# Design review of a nanobody against a DUF1858 domain-containing protein

Target, a DUF1858 domain-containing protein from Eubacteriales: MDLKRNQITVGELLDHPGARAVFQRRFPMLMKHPMLGAARTITLEQILSVAQAYVPQKKIDETLSELRRA

Starting nanobody: EVQLVESGGGLVQPGGSLRLSCAASGFLIKNAYSIGWVRRAPGKGEELVARLRPKDGSTSYADSVKGRFTISADISKNTAYLQMNSLRVEDTAVYYCAKSAYYDSYYDDDFIYWGQGTLVTVSS

Predicted complex (target, then binder):
Amino acid sequence: MDLKRNQITVGELLDHPGARAVFQRRFPMLMKHPMLGAARTITLEQILSVAQAYVPQKKIDETLSELRRA
Amino acid sequence: EVQLVESGGGLVQPGGSLRLSCAASGFLIKNAYSIGWVRRAPGKGEELVARLRPKDGSTSYADSVKGRFTISADISKNTAYLQMNSLRVEDTAVYYCAKSAYYDSYYDDDFIYWGQGTLVTVSS
């Protein structure tokens, strides 16, 4: 799918069945987070800025590549 | 944290030249699989303009810019460049620097990290 140079929002990702499936498979505990709905306007770029401190680079790269192909 | 910051865009007359810069942080360009420049004109899709593979120095260009644009990198400054010569009105676009996946991707243009873009306007 088109990630809009990482400007795509959490809401757009969650509304896309393929992208939702990627997140459910790779980050299942995140998909259960009670605040997920409140984060719908946050961009993928903003999430990546935070995630790079906590998630291994290889996992981030694989997730982004899979999202682009979803 | 992987970051790419573009600069050097602006207004230029047809036939003019500009050099765009892409300052990289959070990784070394010499270790990247691929660094590229992608442009988006108003109302149009994205076009991969130029790509550099730092490992062997190989480059690739869109037919629309061959002979006019040159991608390069300065490893000591961890910065990539796009030299744009003989500019035309149709080169007007936002130019984005992009980095490929950390691993060797089966998809040659698998750009997953992006800068904010720098606007190039070619107008008389």
């Amino acid at each position: 799918m088109d990630l809009k140079r990482n400007q795509i929002t959490v809401g757009e990702l969650l509304d896309h069945p393929g992208a939702r499936a990627v997140f459910q498979r790779r980050f299942p505990m995140l998909m259960k987070h009670p605040m997920l709905g409140a984060a719908r306007t946050i961009t993928l770029e903003q999430i990546l800025s935070v995630a790079q401190a906590y998630v291994p680079q290889k996992k981030i790269d694989e997730t982004l590549s899979e999202l682009r192909r979803a | 944290e992987v970051q790419l910051v573009e600069s050097g865009g602006g207004l230029v007359q047809p036939g003019g030249s500009l050099r765009l810069s892409c300052a990289a942080s959070g990784f070394l360009i010499k270790n990247a699989y691929s660094i590229g420049w992608v442009r988006r004109a108003p109302g149009k899709g994205e076009e991969l303009v130029a790509r550099l593979r730092p490992k062997d120095g190989s480059t690739s260009y869109a037919d629309s810019v061959k002979g006019r644009f040159t991608i390069s990198a300065d490893i000591s400054k961890n910065t990539a460049y796009l030299q744009m010569n003989s500019l035309r009105v149709e080169d007007t676009a936002v130019y984005y620097c992009a980095k490929s996946a950390y691993y060797d991707s089966y998809y040659d243009d698998d750009f997953i990290y992006w800068g904010q873009g720098t606007l190039v306007t070619v107008s008389s």

The site combined a helical surface of the target, running from Gln57 to Arg69, with the helical residues Ser49 and Gln52 and a loop carrying Arg5 and Asn6. In the starting design, the nanobody's CDR3 loop lay along the helical surface, with several residues gathered around target Asp61. The framework also took part: binder Glu46, Tyr96 and Trp114 surrounded target Arg5, and binder Glu1 and Val2 reached target Ser49 and Gln52. Numbering is sequential along each chain and follows no antibody scheme.

All structures and binding outcomes described here were computed predictions, and none was measured. Each trial was made from, and compared with, the best design so far, called the parent sequence. Replacements were always in the binder.

Trial 1. Tyr107Trp and Ile112Ala together ranked lower than the starting design and were not kept. Tyr107 had rested against target Arg69, while Ile112 had packed against target Asp61 and Leu64 and made a backbone hydrogen bond to Asn6. The variant could not be placed with confidence. Alanine would cover less of Leu64, but either replacement could have caused the drop.

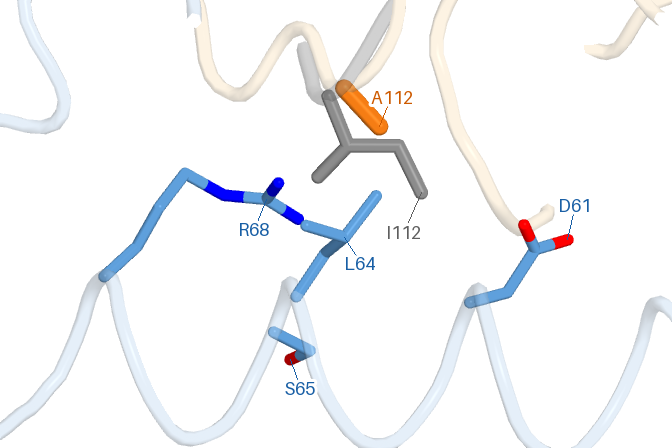
Ile112Ala near target Asp61, Leu64, Ser65 and Arg68, with the old side chain in gray, the new one in orange and target residues in blue. Throughout, dashed lines are the polar contacts of just the one model drawn; the text counts only contacts that most of the models share.

Trial 2. Tyr102Asp ranked about level with the parent sequence, which stayed in place. Tyr102 had lain against target Asp61 and formed a backbone hydrogen bond with it. No reliable pose emerged for the aspartate variant, but the unchanged rank suggested that the aromatic ring brought little net benefit.

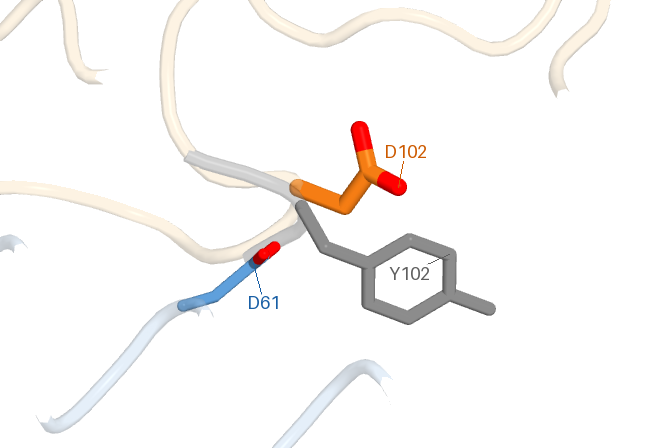
Tyr102Asp beside target Asp61.

Trial 3. Asp110Tyr ranked lower and was set aside. Asp110 had touched and hydrogen-bonded to target Ser65, and had formed a salt bridge with Arg68. The tyrosine's position was uncertain. A bulky, neutral ring cannot replace a carboxylate in an ion pair, so this arginine-bearing end of the site probably favored the acid.

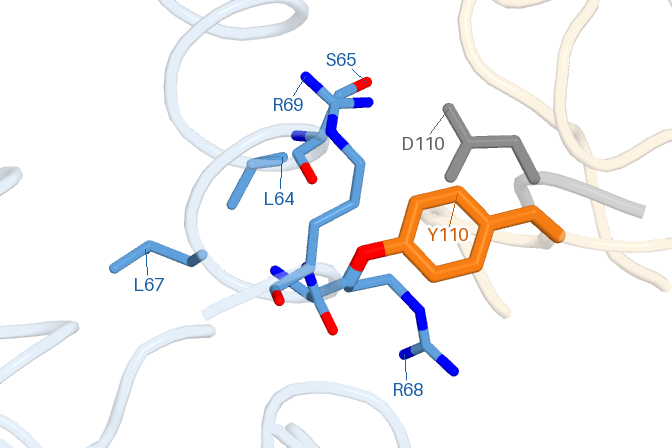
Asp110Tyr with target Leu64, Ser65, Arg68 and Arg69.

Trial 4. Tyr103Asn left the rank about the same, and the parent sequence was retained. The tyrosine had leaned on target Asp61 and Glu62, whereas the asparagine found no lasting partner. Laying a ring over these acidic side chains apparently contributed little.

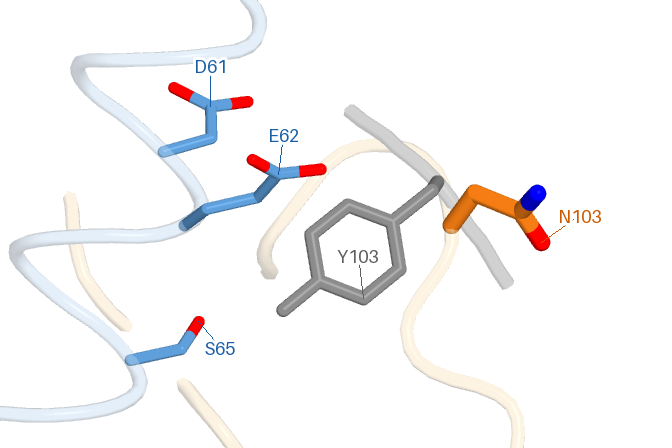
Tyr103Asn with target Asp61, Glu62 and Ser65.

Trial 5. With Tyr113Lys the design ranked lower, so the tyrosine stayed. It had hydrogen-bonded to target Gln57 and Asp61 while packing against Asp61 and Leu64. The lysine variant had no dependable pose. Although lysine could in principle pair with Asp61, a flexible charged chain seemed a poor substitute for a rigid ring that offered both a packing face and a hydroxyl.

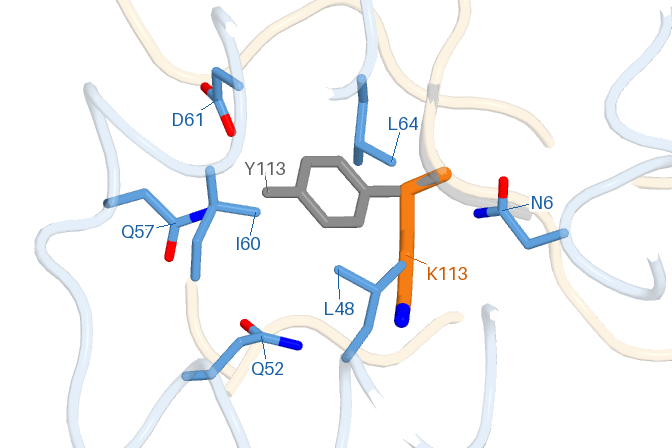
Tyr113Lys, laid onto the earlier design's pose, among target residues including Gln57, Ile60, Asp61 and Leu64.

Trial 6. Ala101Asn ranked lower than the parent sequence and was dropped. Ala101 had only grazed target Asp61 and Ser65, and the variant's placement was unresolved. Such light contacts did not explain the result, though there may have been too little room for a larger, polar side chain.

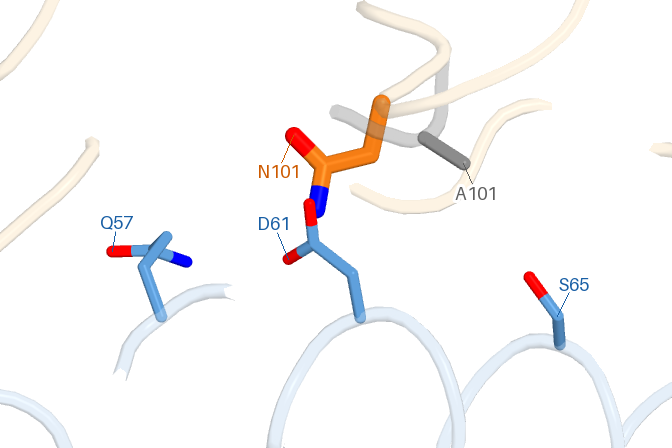
Ala101Asn, laid onto the earlier design's pose, with target Gln57, Asp61 and Ser65.

Trial 7. Ser105Leu ranked higher and became part of the parent sequence. The serine had made no consistent contact, whereas the leucine packed against target Glu62, presumably along the nonpolar part of its side chain. Nearby contacts shifted too: binder Ala101 settled against target Asp61, binder Tyr106 met target Ser65 and Arg69, and binder Tyr107 left Arg69. The gain could have come from the leucine's own contact or from this resettling of the loop.

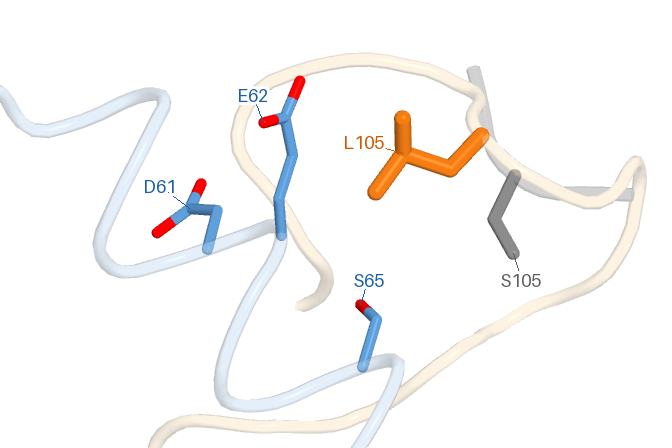
Ser105Leu with target Asp61, Glu62 and Ser65.

Trial 8. Phe111Val ranked far lower and was discarded. Phe111 had only brushed target Arg68, and the valine variant gave no trustworthy pose. That marginal contact could not account for so large a fall. One possibility was that the ring supported the shape of CDR3, positioning binder Asp110 and Ile112 on either side of it.

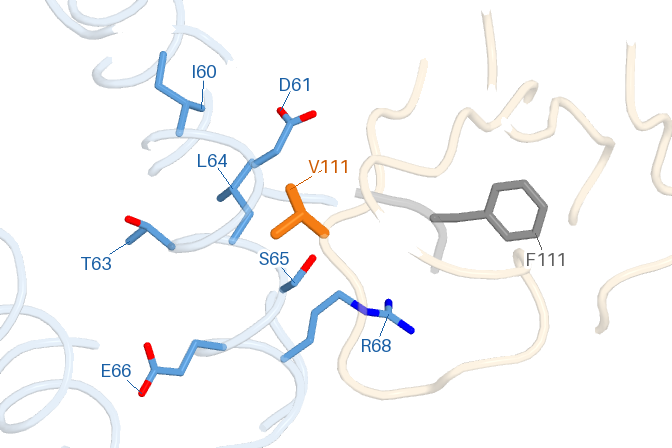
Phe111Val, laid onto the earlier design's pose, with target residues including Asp61, Leu64, Ser65 and Arg68.

Trial 9. The Tyr102Asn variant ranked higher and was carried forward. The tyrosine's backbone hydrogen bond to target Asp61 gave way to a faint contact from the asparagine. Binder Leu105 also lost its packing against target Glu62, and binder Asp108 lost a salt bridge with target Arg69. These losses did not explain the improvement. Asparagine may have suited the loop's conformation without placing a negative charge near Asp61, as aspartate would have done in trial 2.

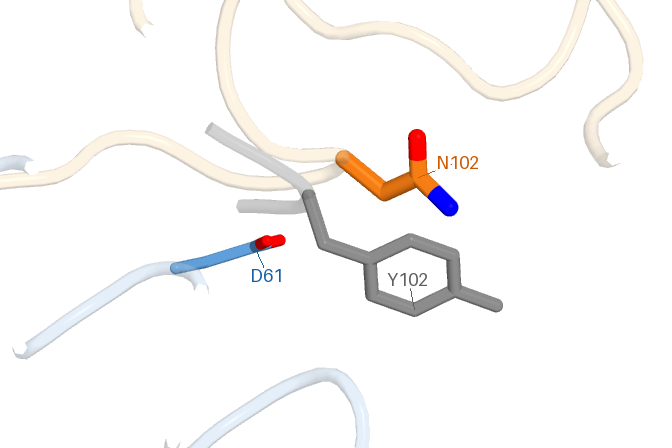
Tyr102Asn beside target Asp61.

Trial 10. Asn102Tyr combined with Ile112Ala ranked far lower, and neither was kept. The restored tyrosine touched target Gln57 and regained the backbone hydrogen bond to Asp61. Ala112 kept the backbone hydrogen bond to target Asn6 but lost the isoleucine's packing against Asp61 and Leu64. Among other shifts, the contacts of binder Leu105 and Asp108 returned, while binder Asp110 lost its hydrogen bond to target Ser65 and binder Tyr113 stopped packing against Asp61. Thinner packing at the center was a plausible cause, but the trial did not separate the two replacements.

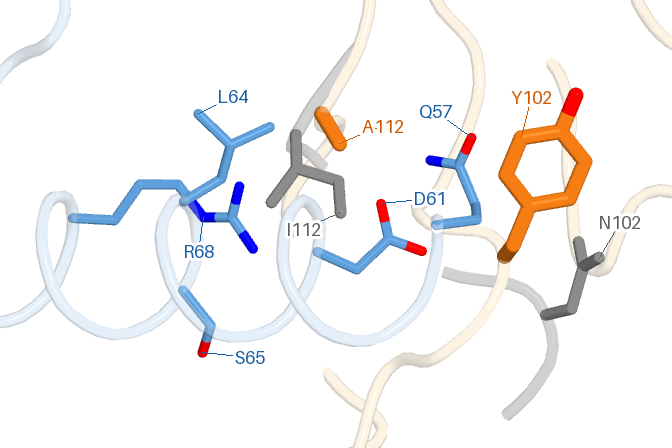
Ile112Ala and Asn102Tyr with target Gln57, Asp61, Leu64, Ser65 and Arg68.

Trial 11. Tyr107Asp and Ile112Leu ranked higher as a pair, and both entered the parent sequence. Tyr107 had been back against target Arg69, whereas Asp107 had no regular partner. Leu112 preserved the isoleucine's contacts with target Asn6, Asp61 and Leu64 and also reached Ser65. Binder Tyr106 moved from target Arg69 to Glu62, and hydrogen bonds were lost from binder Asp110 to target Ser65 and from binder Phe111 to target Arg68. Leucine's different branching may have fitted the helix better, or the added acid may have suited the nearby arginines, but neither replacement was tested alone.

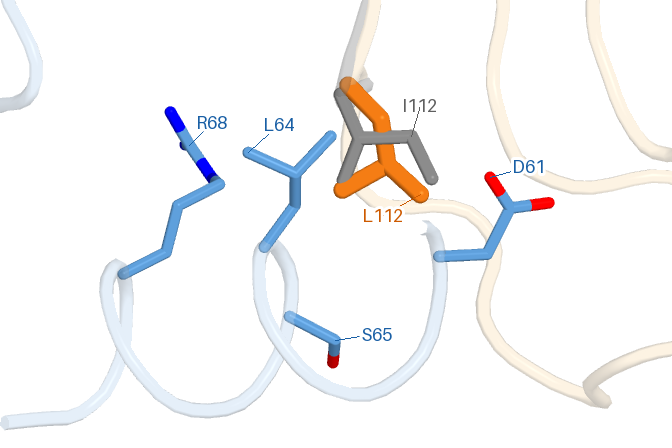
Ile112Leu with target Asp61, Leu64, Ser65 and Arg68.

Trial 12. A variant carrying Ala101Gln and Tyr113Ser ranked far lower, leaving the parent sequence unchanged. Ala101 had lightly touched target Asp61, and Tyr113 had hydrogen-bonded to target Gln57 and Asp61 and packed against Asp61 and Leu64. The new arrangement was uncertain. Enlarging residue 101 and removing the ring at 113 had each been unfavorable before, so both may have contributed.

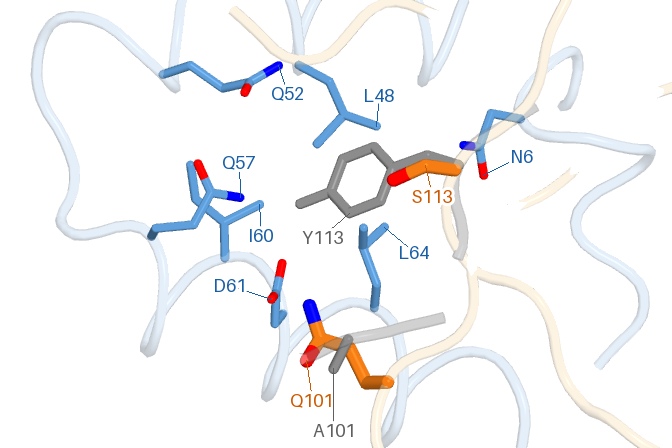
Tyr113Ser and Ala101Gln, laid onto the earlier design's pose, with target residues including Gln57, Ile60, Asp61 and Leu64.

Trial 13. Leu112Trp ranked far lower and was not adopted. The leucine had fitted against target Asp61, Leu64 and Ser65, with a backbone hydrogen bond to Asn6. No convincing pose was found with tryptophan, whose large, rigid ring system probably exceeded the space available.

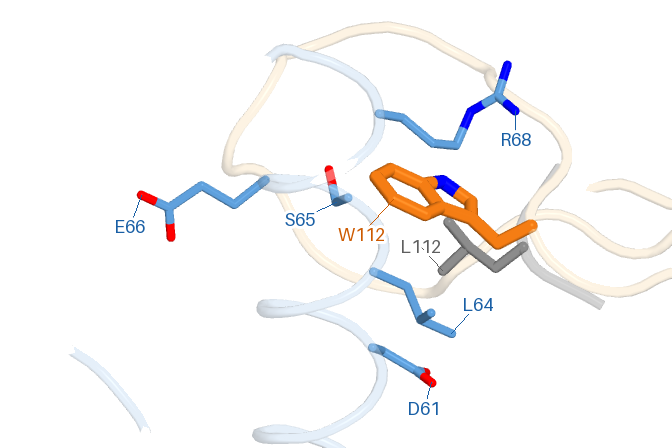
Leu112Trp, laid onto the earlier design's pose, with target Asp61, Leu64, Ser65 and Arg68.

Trial 14. Tyr106Trp made no clear difference to the rank, so the parent sequence kept its tyrosine. That residue had lain against target Glu62 and Ser65, while the tryptophan held no persistent contact. As at binder position 103, this aromatic packing appeared dispensable.

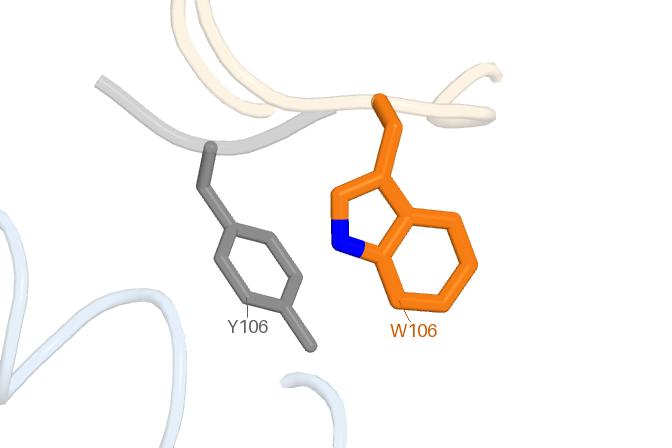
Tyr106Trp, with the old binder laid onto the new pose and no target residue near enough to be drawn.

Trial 15. With Asp108Glu the design ranked higher, and it became the parent sequence. Asp108, whose salt bridge with target Arg69 had come and gone between designs, had been making it before this replacement. Glu108 had no stable contact with the target, so the contacts did not explain the gain. The longer side chain kept the negative charge and may have acted through the loop's shape.

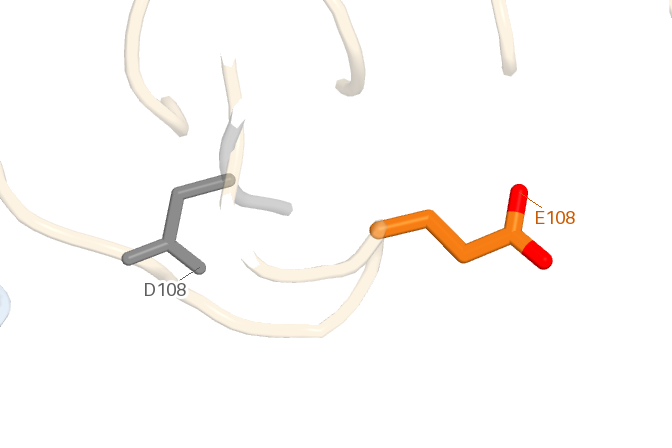
Asp108Glu, with the old binder laid onto the new pose and no target residue within drawing range.

Trial 16. Asn102Tyr, this time alone, ranked far lower and was rejected. The asparagine had scarcely reached target Asp61, and the tyrosine restored the backbone hydrogen bond to it. As in trial 9, the residue with less contact was preferred, which pointed to an effect within the loop. The result also cautioned against blaming trial 10 solely on Ile112Ala.

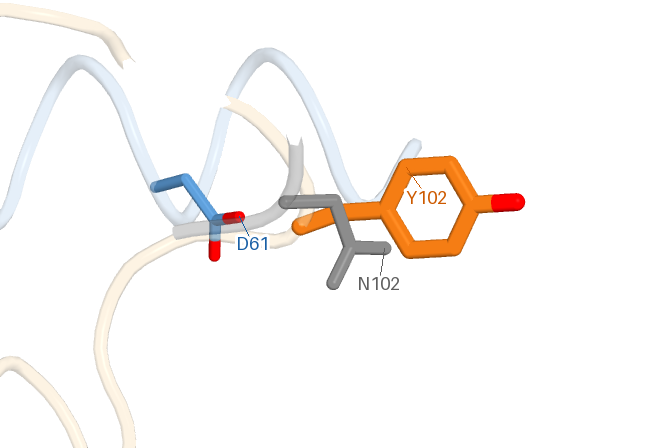
Asn102Tyr beside target Asp61.

Trial 17. Tyr106Phe with Leu112Ala ranked far lower, and the parent sequence stood. Tyr106 had by then only skimmed target Ser65 and Arg69, whereas Leu112 had packed against target Asp61, Leu64 and Ser65 and bonded through its backbone to Asn6. The variant could not be reliably positioned. Loss of the leucine was the likelier cause, since position 106 had tolerated tryptophan, although alanine at 112 was never tested alone.

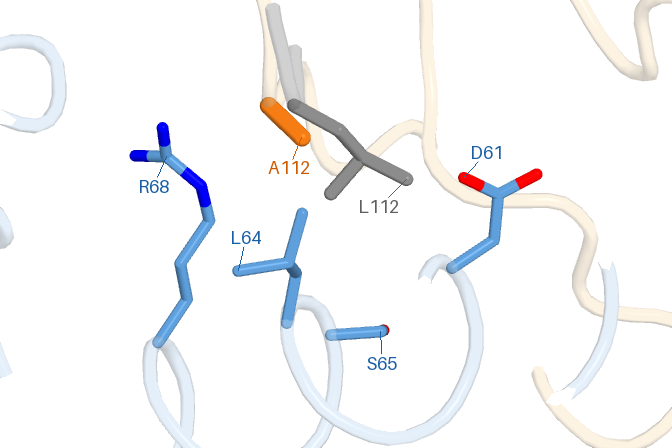
Leu112Ala with target Asp61, Leu64, Ser65 and Arg68.

The best design overall came from trial 15 and carried Tyr102Asn, Ser105Leu, Tyr107Asp, Asp108Glu and Ile112Leu. It ranked far higher than the starting design, and its interface was predicted with confidence.

Final nanobody: EVQLVESGGGLVQPGGSLRLSCAASGFLIKNAYSIGWVRRAPGKGEELVARLRPKDGSTSYADSVKGRFTISADISKNTAYLQMNSLRVEDTAVYYCAKSANYDLYDEDDFLYWGQGTLVTVSS

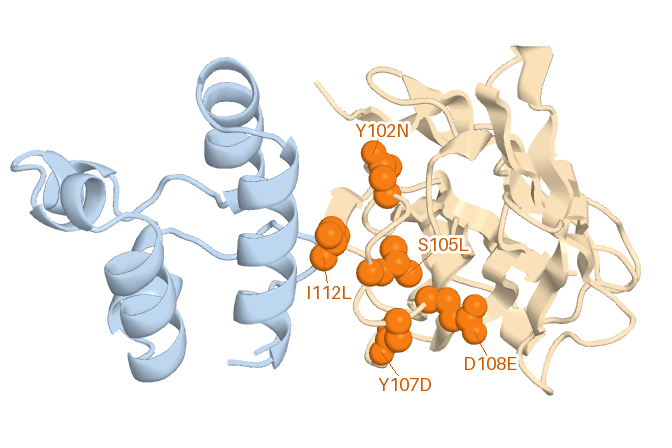
The whole final complex, with the target in pale blue, the binder in pale orange and the side chains that differ from the start as orange spheres.

The predictions favored an interface carried by binder positions 110, 112 and 113. Position 110 suited an acid, with aspartate hydrogen-bonding to target Ser65 and pairing with Arg68 and Arg69. Position 112 suited a medium-sized aliphatic side chain, with leucine covering target Asp61, Leu64 and Ser65. Position 113 suited tyrosine, which joined packing against target Leu64 to hydrogen bonds with Gln57 and Asp61. The framework, which was never varied, kept its contacts with target Arg5, Ser49 and Gln52, and binder Gln116 added a hydrogen bond to target Glu45.

Around that core, the predictions favored a small alanine at binder position 101, asparagine at 102, leucine at 105, glutamate at 108 and phenylalanine at 111, although most of these had little direct contact in the final model. Positions 103 and 106 tolerated the single replacements tried, and aspartate at 107 was supported only alongside Leu112. The changes to avoid, according to the predictions, were a larger residue at 101, a return to tyrosine at 102, loss of the acid at 110, loss of the ring at 111 or 113, and tryptophan or probably alanine at 112.